The binder covers a loop-rich surface of a histidine phosphatase family protein from an Actinomycetota bacterium. Arginine and lysine side chains make part of this surface positively charged, and beside them lie a tyrosine-bearing loop and a small nonpolar patch of leucine and proline.

Target sequence: MTFTLILLRHAKSAYPEGVSDHDRPLSARGRRDAPVAGRLIAGLVPHIDQALVSTARRAQQTWDLARPALDVDEHSDVPELYLASPDTMLRRIRAVSAKSLLVVSHNPGTEDLAERLSRNTDSRAYRHMLTKFPTAAFAVLESDDPFREWGFGAATLRSFAIGRG

Starting design, a 63-residue minibinder: QVYGEIDVEEVEDPEDFVIDYLKERGIKIYNFPIYKNSEGILIAYVRTDKGIYKFNMKEKDDE

Folding the sequences together gives this model.
């Protein structure tokens, strides 16, 4: 049985004057990129049991624009994913008892976690991911172990891709 | 207490600039919210393992 984790960095955000970091919206570019990330994820992971989405507006908007292409059973808006460390992200992931999980969050926590979970560090996908984990990029990680057993080096990085519209 | 202050113009992606700048120098980043002040300057106080770095950034115009 395969357990699949998708780590998606939110799409490019805007910086309107007088708006807190938590509430910054996507830019026009981000709004074009997010649906593409959704379509790419759907082609790689046809069904997703759960999604955990940071409460930050840019993550919420990324999710809203990506989800029409996705087949997701349920999602939760998770305040503690806002600017979360890789350790905080992993702790939350380990609490999930599903087979497939999407997490929409922020860098550097997202890229750090994807890098540290990966055991196939000599793969092309890993080298590509190490070059840059830009906005609207995602990593697909898998293991035969349930998420509660995941630690650093526990997963295989199957794919790394970037949503660009 | 600010350990360092960086002023930069024509930044294409402020979040990525901060991350790339500090990672190239071996500095571990914890978190950094970004806001735009009344002068149009993007400000980040970045918590790191070396202390706090302040970034003052101006975005590159979008096409």
């Amino acid at each position: 049985m395969t357990f699949t984790l998708i780590l998606l960095r939110h799409a490019k955000s805007a910086y309107p004057e007088g708006v807190s970091d938590h509430d910054r919206p996507l830019s026009a570019r981000g709004r074009r990129d997010a649906p593409v990330a959704g379509r790419l994820i759907a082609g790689l992971v046809p069904h997703i049991d759960q999604a955990l989405v940071s409460t930050a507006r840019r993550a919420q908007q990324t999710w809203d624009l990506a989800r029409p292409a996705l087949d997701v059973d349920e999602h939760s808006d998770v305040p503690e994913l806002y600017l979360a460390s890789p350790d905080t992200m992993l702790r939350r992931i380990r609490a999930v008892s599903a087979k497939s999980l999407l997490v929409v969050s922020h860098n550097p926590g997202t890229e750090d976690l994807a890098e540290r979970l990966s055991r196939n560090t000599d793969s092309r996908a890993y080298r590509h991911m190490l070059t840059k984990f830009p906005t609207a990029a995602f990593a697909v990680l898998e293991s035969d172990d349930p998420f509660r057993e995941w630690g650093f080096g526990a997963a295989t990085l199957r794919s790394f891709a970037i949503g660009r519209g | 207490q600010v350990y360092g202050e960086i002023d930069v113009e024509e930044v294409e992606d402020p979040e990525d600039f901060v991350i790339d700048y500090l990672k190239e120098r071996g500095i571990k980043i914890y978190n950094f919210p970004i806001y735009k002040n009344s002068e149009g300057i993007l400000i980040a106080y970045v918590r790191t393992d070396k202390g706090i770095y302040k970034f003052n950034m101006k975005e590159k115009d979008d096409e």

All structures and effects on binding described here are computed predictions, not measurements.

At the start, the binder's first helix supplies salt bridges: Glu15 to target Arg9, Arg24 and Arg58, Asp16 to target Arg9 and Lys132, and Asp20 to target Lys132. Binder Pro14, Ile34, Lys36 and Leu42 gather around target Tyr15, while binder Ile29 and Pro33 rest on target Pro108 and Leu83, respectively. Each candidate is made from, and compared with, the best design so far, called the working design.

## Candidate 1: E15S/D16E

E15S/D16E is predicted to bind far worse than the starting design. Binder Ser15 keeps a hydrogen bond to target Arg9 but gives up glutamate's salt bridges. Binder Glu16 still pairs with target Arg9, yet only packs against Lys132. Lost charge pairing is the likely cause, though the cost cannot be divided between the substitutions.

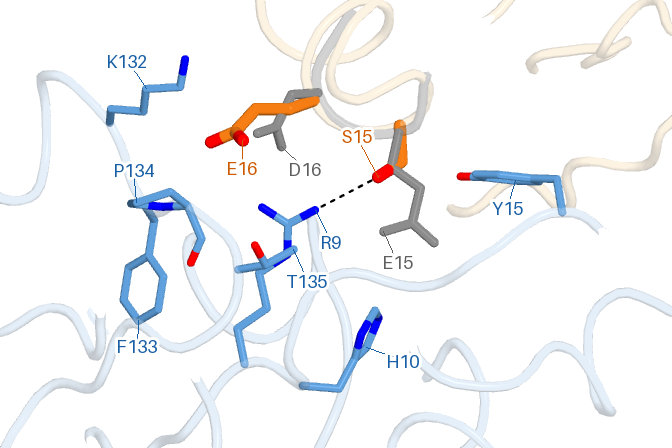
E15S/D16E near target Arg9, His10 and Lys132, with old side chains in gray, new ones in orange and target residues in blue. Only one of the repeated predictions is pictured each time, with dashes for its possible hydrogen bonds; the text follows the consensus of the predictions, so the two can differ.

## Candidate 2: F55L/E59L

F55L/E59L outperforms the starting design in silico. Both positions lie in the binder's fourth strand: 55 has no persistent target contact, and 59 only grazes target Tyr15, before and after. Binder Asn31 newly packs against target Leu83, but the contacts at the substituted sites do not explain the gain. Both leucines are carried into the working design.

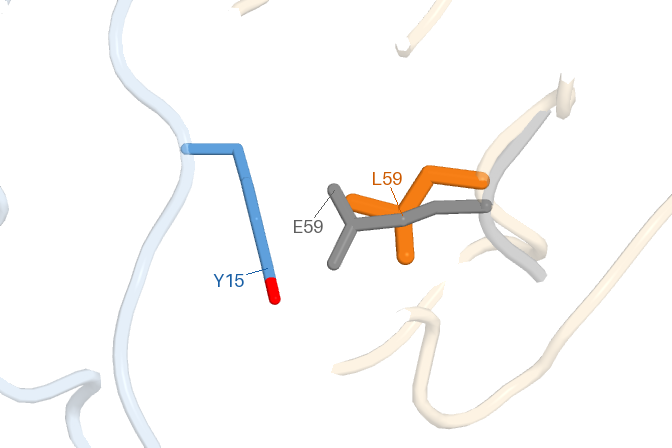
E59L beside target Tyr15.

## Candidate 3: D16Q/E63Q

D16Q/E63Q is expected to be a weaker binder than the working design. Neutral Gln16 hydrogen-bonds to target Arg9, Asn107 and Glu111, replacing aspartate's salt bridges. At the binder's C-terminus, Gln63 gains backbone hydrogen bonds with target Ser27 and Arg29. These additions apparently do not offset the lost charge pairing, and binder Ile29 also leaves target Pro108.

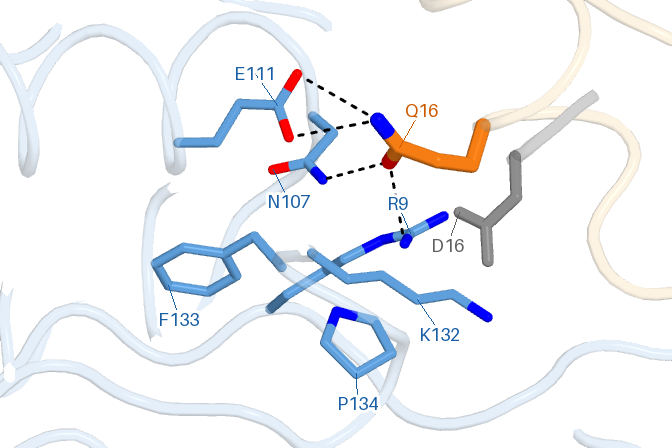
D16Q among target Arg9, Asn107, Glu111 and Lys132.

## Candidate 4: F32W/L42S

F32W/L42S is expected to reduce affinity sharply. In a binder loop, Trp32 packs against target Leu83 and Pro108, where phenylalanine made little contact, but neighboring binder Ile29, Asn31 and Pro33 each lose packing. In the third strand, small, polar Ser42 hardly reaches the target Tyr15 that leucine covered. Either a displaced loop or a less covered tyrosine could be responsible.

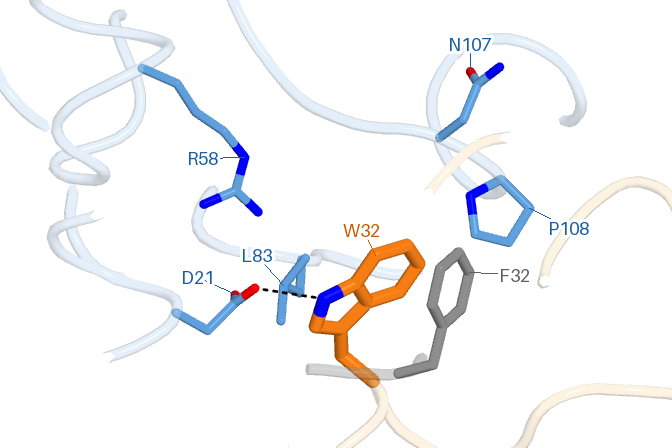
F32W near target Leu83, Asn107 and Pro108.

## Candidate 5: N31V/I34N

N31V/I34N underperforms by a wide margin in silico. Binder loop residue Ile34 packs on target Tyr15 and makes a backbone hydrogen bond to target Asp21, and asparagine keeps neither interaction. Binder Val31 also loses the packing on target Leu83. The loop seems to loosen along its length, since binder Ile29 leaves target Pro108 too.

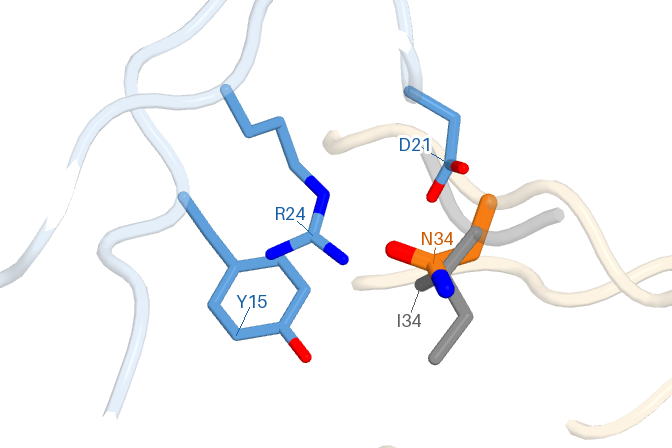
I34N with target Tyr15, Asp21 and Arg24.

## Candidate 6: D16Q/L42W

With D16Q/L42W, the design is predicted to bind much worse. No reliable bound arrangement emerges, so new contacts cannot be read. The substitutions remove the charge facing target Arg9 and Lys132 and enlarge the side chain that packed on target Tyr15. Candidate 3 still docks with D16Q, which suggests that tryptophan at binder position 42 adds a problem of its own.

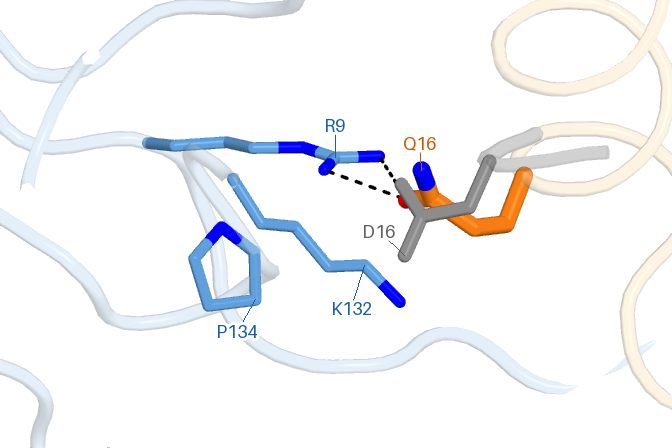
D16Q with target Arg9, Lys132 and Pro134.

## Candidate 7: E12D/E63D

E12D/E63D leaves predicted affinity about the same. Both substitutions shorten an acidic loop side chain while keeping its charge. Binder Asp12 gains a backbone hydrogen bond to target Lys12, and binder Asp63 loses a faint contact with target Ser27 and Ala28. These peripheral changes appear to matter little, and neither is adopted here.

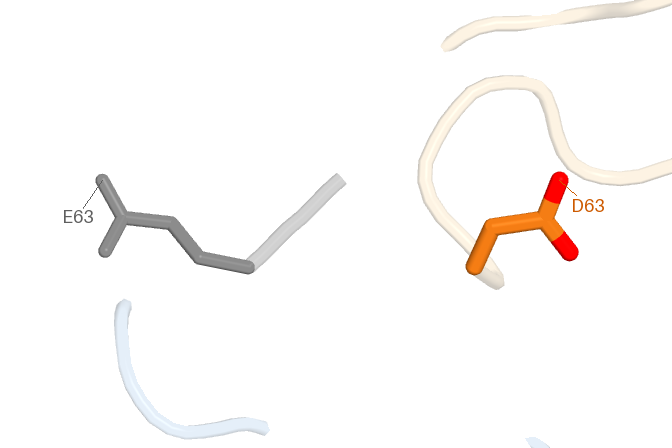
E63D, with the old binder laid onto the new pose and no target residue close enough to be drawn.

## Candidate 8: D13A/E15A

D13A/E15A is predicted to bind worse. In the working design, binder loop residue Asp13 only brushes the target, so alanine removes little direct contact there. Binder Ala15, however, has neither the reach nor the charge to pair with target Arg9, Arg24 and Arg58, making it the likelier source of the loss.

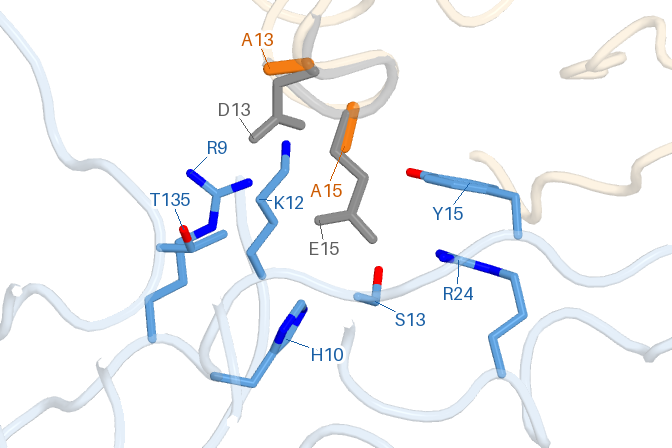
D13A/E15A near target Arg9, Lys12, Tyr15 and Arg24.

## Candidate 9: P14D/Y35N

P14D/Y35N is expected to be a much weaker binder. Binder Asp14 still packs on target Tyr15 and adds a hydrogen bond to it, while position 35 in the second strand stays marginal to the interface. Binder Lys36 loses its packing on target Glu17. These modest shifts do not explain so large a drop; proline's rigidity at the start of the helix or tyrosine's support of the binder fold may matter.

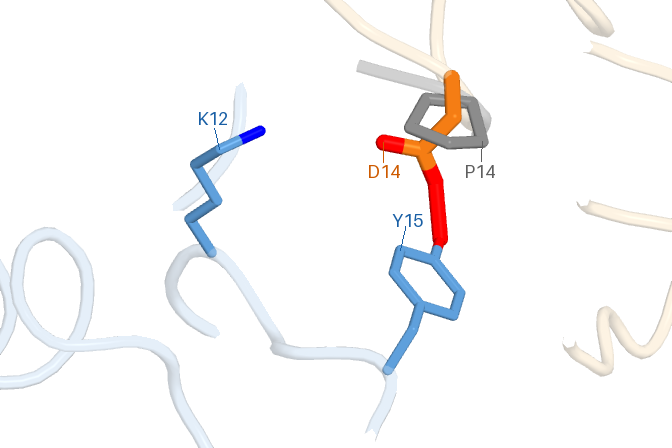
P14D beside target Lys12 and Tyr15.

## Candidate 10: N37V/S38K

N37V/S38K strongly underperforms in silico. At the end of the binder's second strand, Val37 gains packing on target Tyr15 and Glu17, while Lys38 stays only loosely near Glu17 and forms no salt bridge. Farther away, binder Ile29, Asn31 and Pro33 lose packing on target Pro108, Leu83 and Asp21, respectively. The local gain may come at the price of shifting the binder elsewhere.

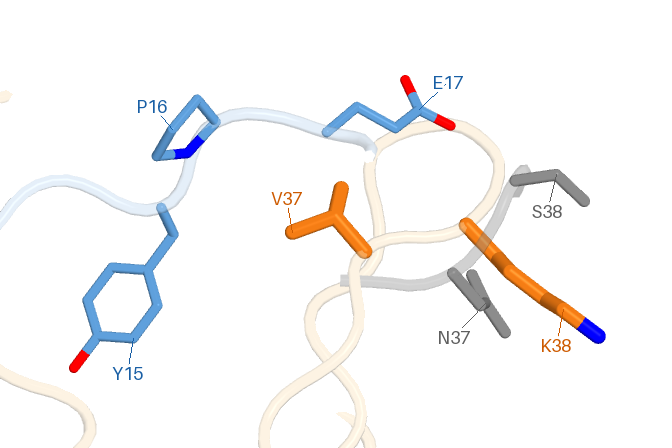
N37V/S38K next to target Tyr15, Pro16 and Glu17.

## Candidate 11: E15A/N37R

For E15A/N37R, a large reduction in affinity is expected. Binder Ala15 again abandons the target's arginine cluster. Binder Arg37 hydrogen-bonds to the backbone of target Tyr15 and packs on Glu17 without forming a salt bridge. The drop exceeds that of candidate 8, which shares E15A, so either N37R adds a cost or D13A softened the earlier one.

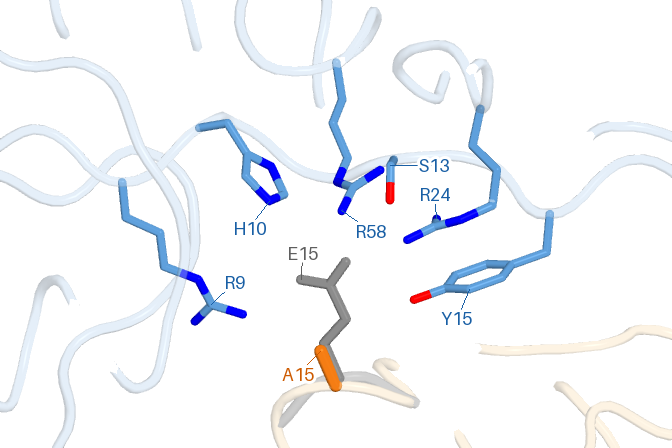
E15A facing target Arg9, Arg24 and Arg58.

## Candidate 12: E12Q/D16L

E12Q/D16L is predicted to bind far worse. Binder Gln12 makes the same backbone hydrogen bond to target Lys12 that aspartate made in candidate 7. Binder Leu16 packs against target Lys132, Phe133 and Pro134 but cannot form salt bridges. Although binder Asp13 now pairs with target Arg9, nonpolar contact seems a poor replacement for aspartate at position 16.

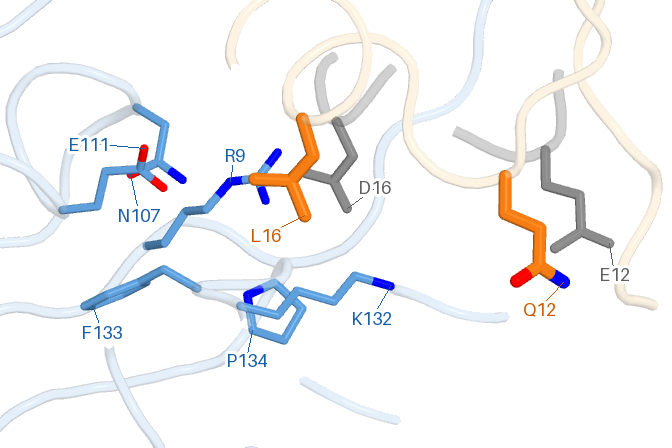
E12Q/D16L with target Arg9, Lys132, Phe133 and Pro134.

## Candidate 13: E15Y/K36H

E15Y/K36H is expected to be a considerably weaker binder. The binder's new Tyr15 makes backbone-mediated hydrogen bonds with target Tyr15 and Asn107 but offers the arginines no negative charge. Binder His36 keeps lysine's hydrogen bond to the target Tyr15 backbone, while its packing shifts off that residue toward Pro16. As with serine and alanine at position 15, the missing carboxylate is a plausible cause, though K36H may contribute.

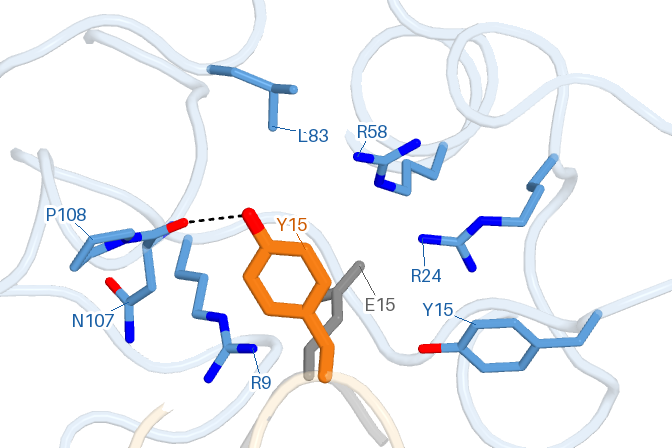
E15Y among target Arg9, Arg24, Arg58 and Asn107.

## Candidate 14: E12H/I34K

In silico, E12H/I34K underperforms heavily. Binder His12 remains at the edge of the interface. Binder Lys34 preserves isoleucine's contacts and adds a salt bridge to target Asp21, but it also brings positive charge close to target Arg24 and Arg58. That repulsion probably outweighs the new pairing.

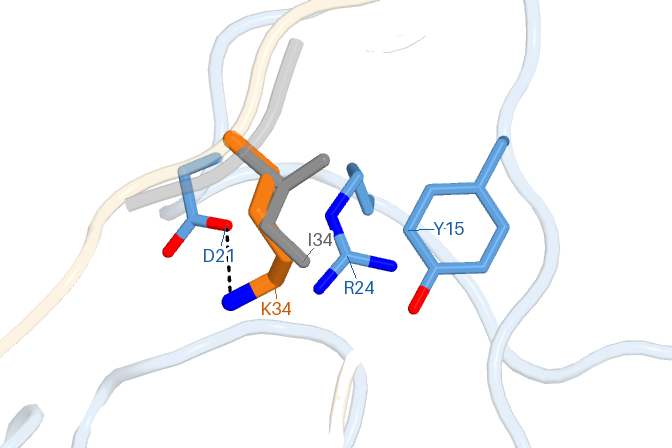
I34K near target Tyr15, Asp21 and Arg24.

## Candidate 15: I29V/E63D

I29V/E63D is expected to enhance affinity. The smaller Val29 keeps the binder loop packed on target Pro108, and binder Asp63 makes no lasting contact. Binder Tyr35 and Lys36 gain packing on target Val19 and Pro16, respectively, while binder Lys23 loses its salt bridges to target Glu111 and Asp112. E63D brought no gain alongside E12D, hinting that valine helps seat the binder, but neither substitution is tested alone. Both join the working design.

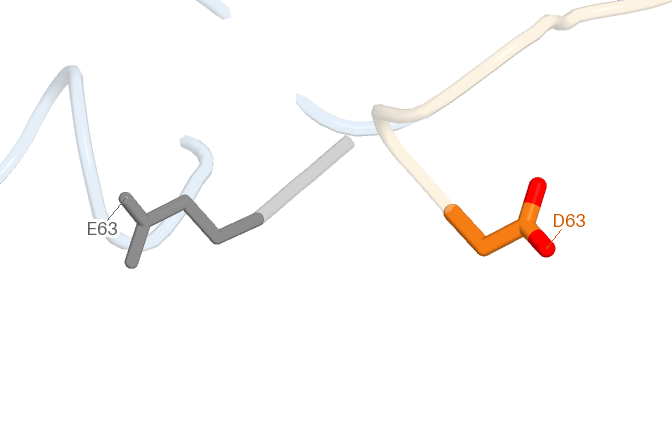
E63D, shown with the old binder overlaid on the new pose and no target residue near enough to draw.

## Candidate 16: D16E/L42F

D16E/L42F is predicted to bind much worse than the updated working design. Its placement on the target is too uncertain to assign contacts. Glutamate keeps the charge at binder position 16 but lengthens the side chain, and it still allowed docking in candidate 1. Phenylalanine at binder position 42, like tryptophan, may be too bulky beside target Tyr15.

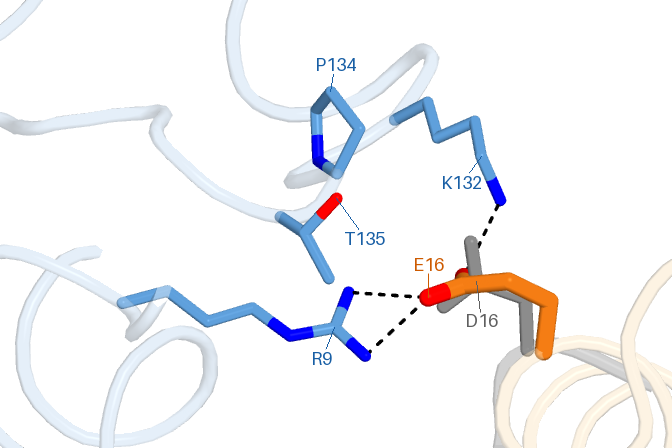
D16E with target Arg9, Lys132, Pro134 and Thr135.

## The resulting design

The best design overall is candidate 15, which carries I29V/F55L/E59L/E63D. It has a confidently modelled interface and is predicted to bind better than the starting design.

Final sequence: QVYGEIDVEEVEDPEDFVIDYLKERGIKVYNFPIYKNSEGILIAYVRTDKGIYKLNMKLKDDD

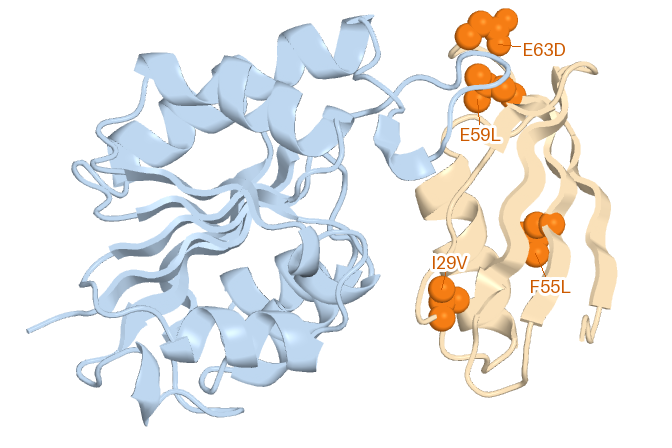
The final complex, with the target in pale blue, the binder in pale orange and side chains that differ from the start as orange spheres.

## What this target wants

The predictions favor an acidic helix face against the target's basic pocket: binder Glu15 for Arg9, Arg24 and Arg58, and binder Asp16 for Arg9 and Lys132. Every candidate that changes either residue fares worse, even with glutamate at 16. Binder Asp20 also pairs with target Lys132 but is never varied.

They also favor close packing around target Tyr15 from binder Pro14, Ile34, Lys36 and Leu42. A medium-sized aliphatic side chain appears to suit positions 34 and 42. Compact nonpolar residues, binder Val29 and Pro33, cover target Pro108 and Leu83.

The modelled results argue against positive charge at binder position 34, aromatic or small polar residues at 42, and new contacts that come with lost packing in the loop spanning 29 to 34. Both predicted gains come from substitutions at or beyond the rim of the interface that leave its central contacts intact. Because all substitutions come in pairs, these preferences for individual positions remain inferences.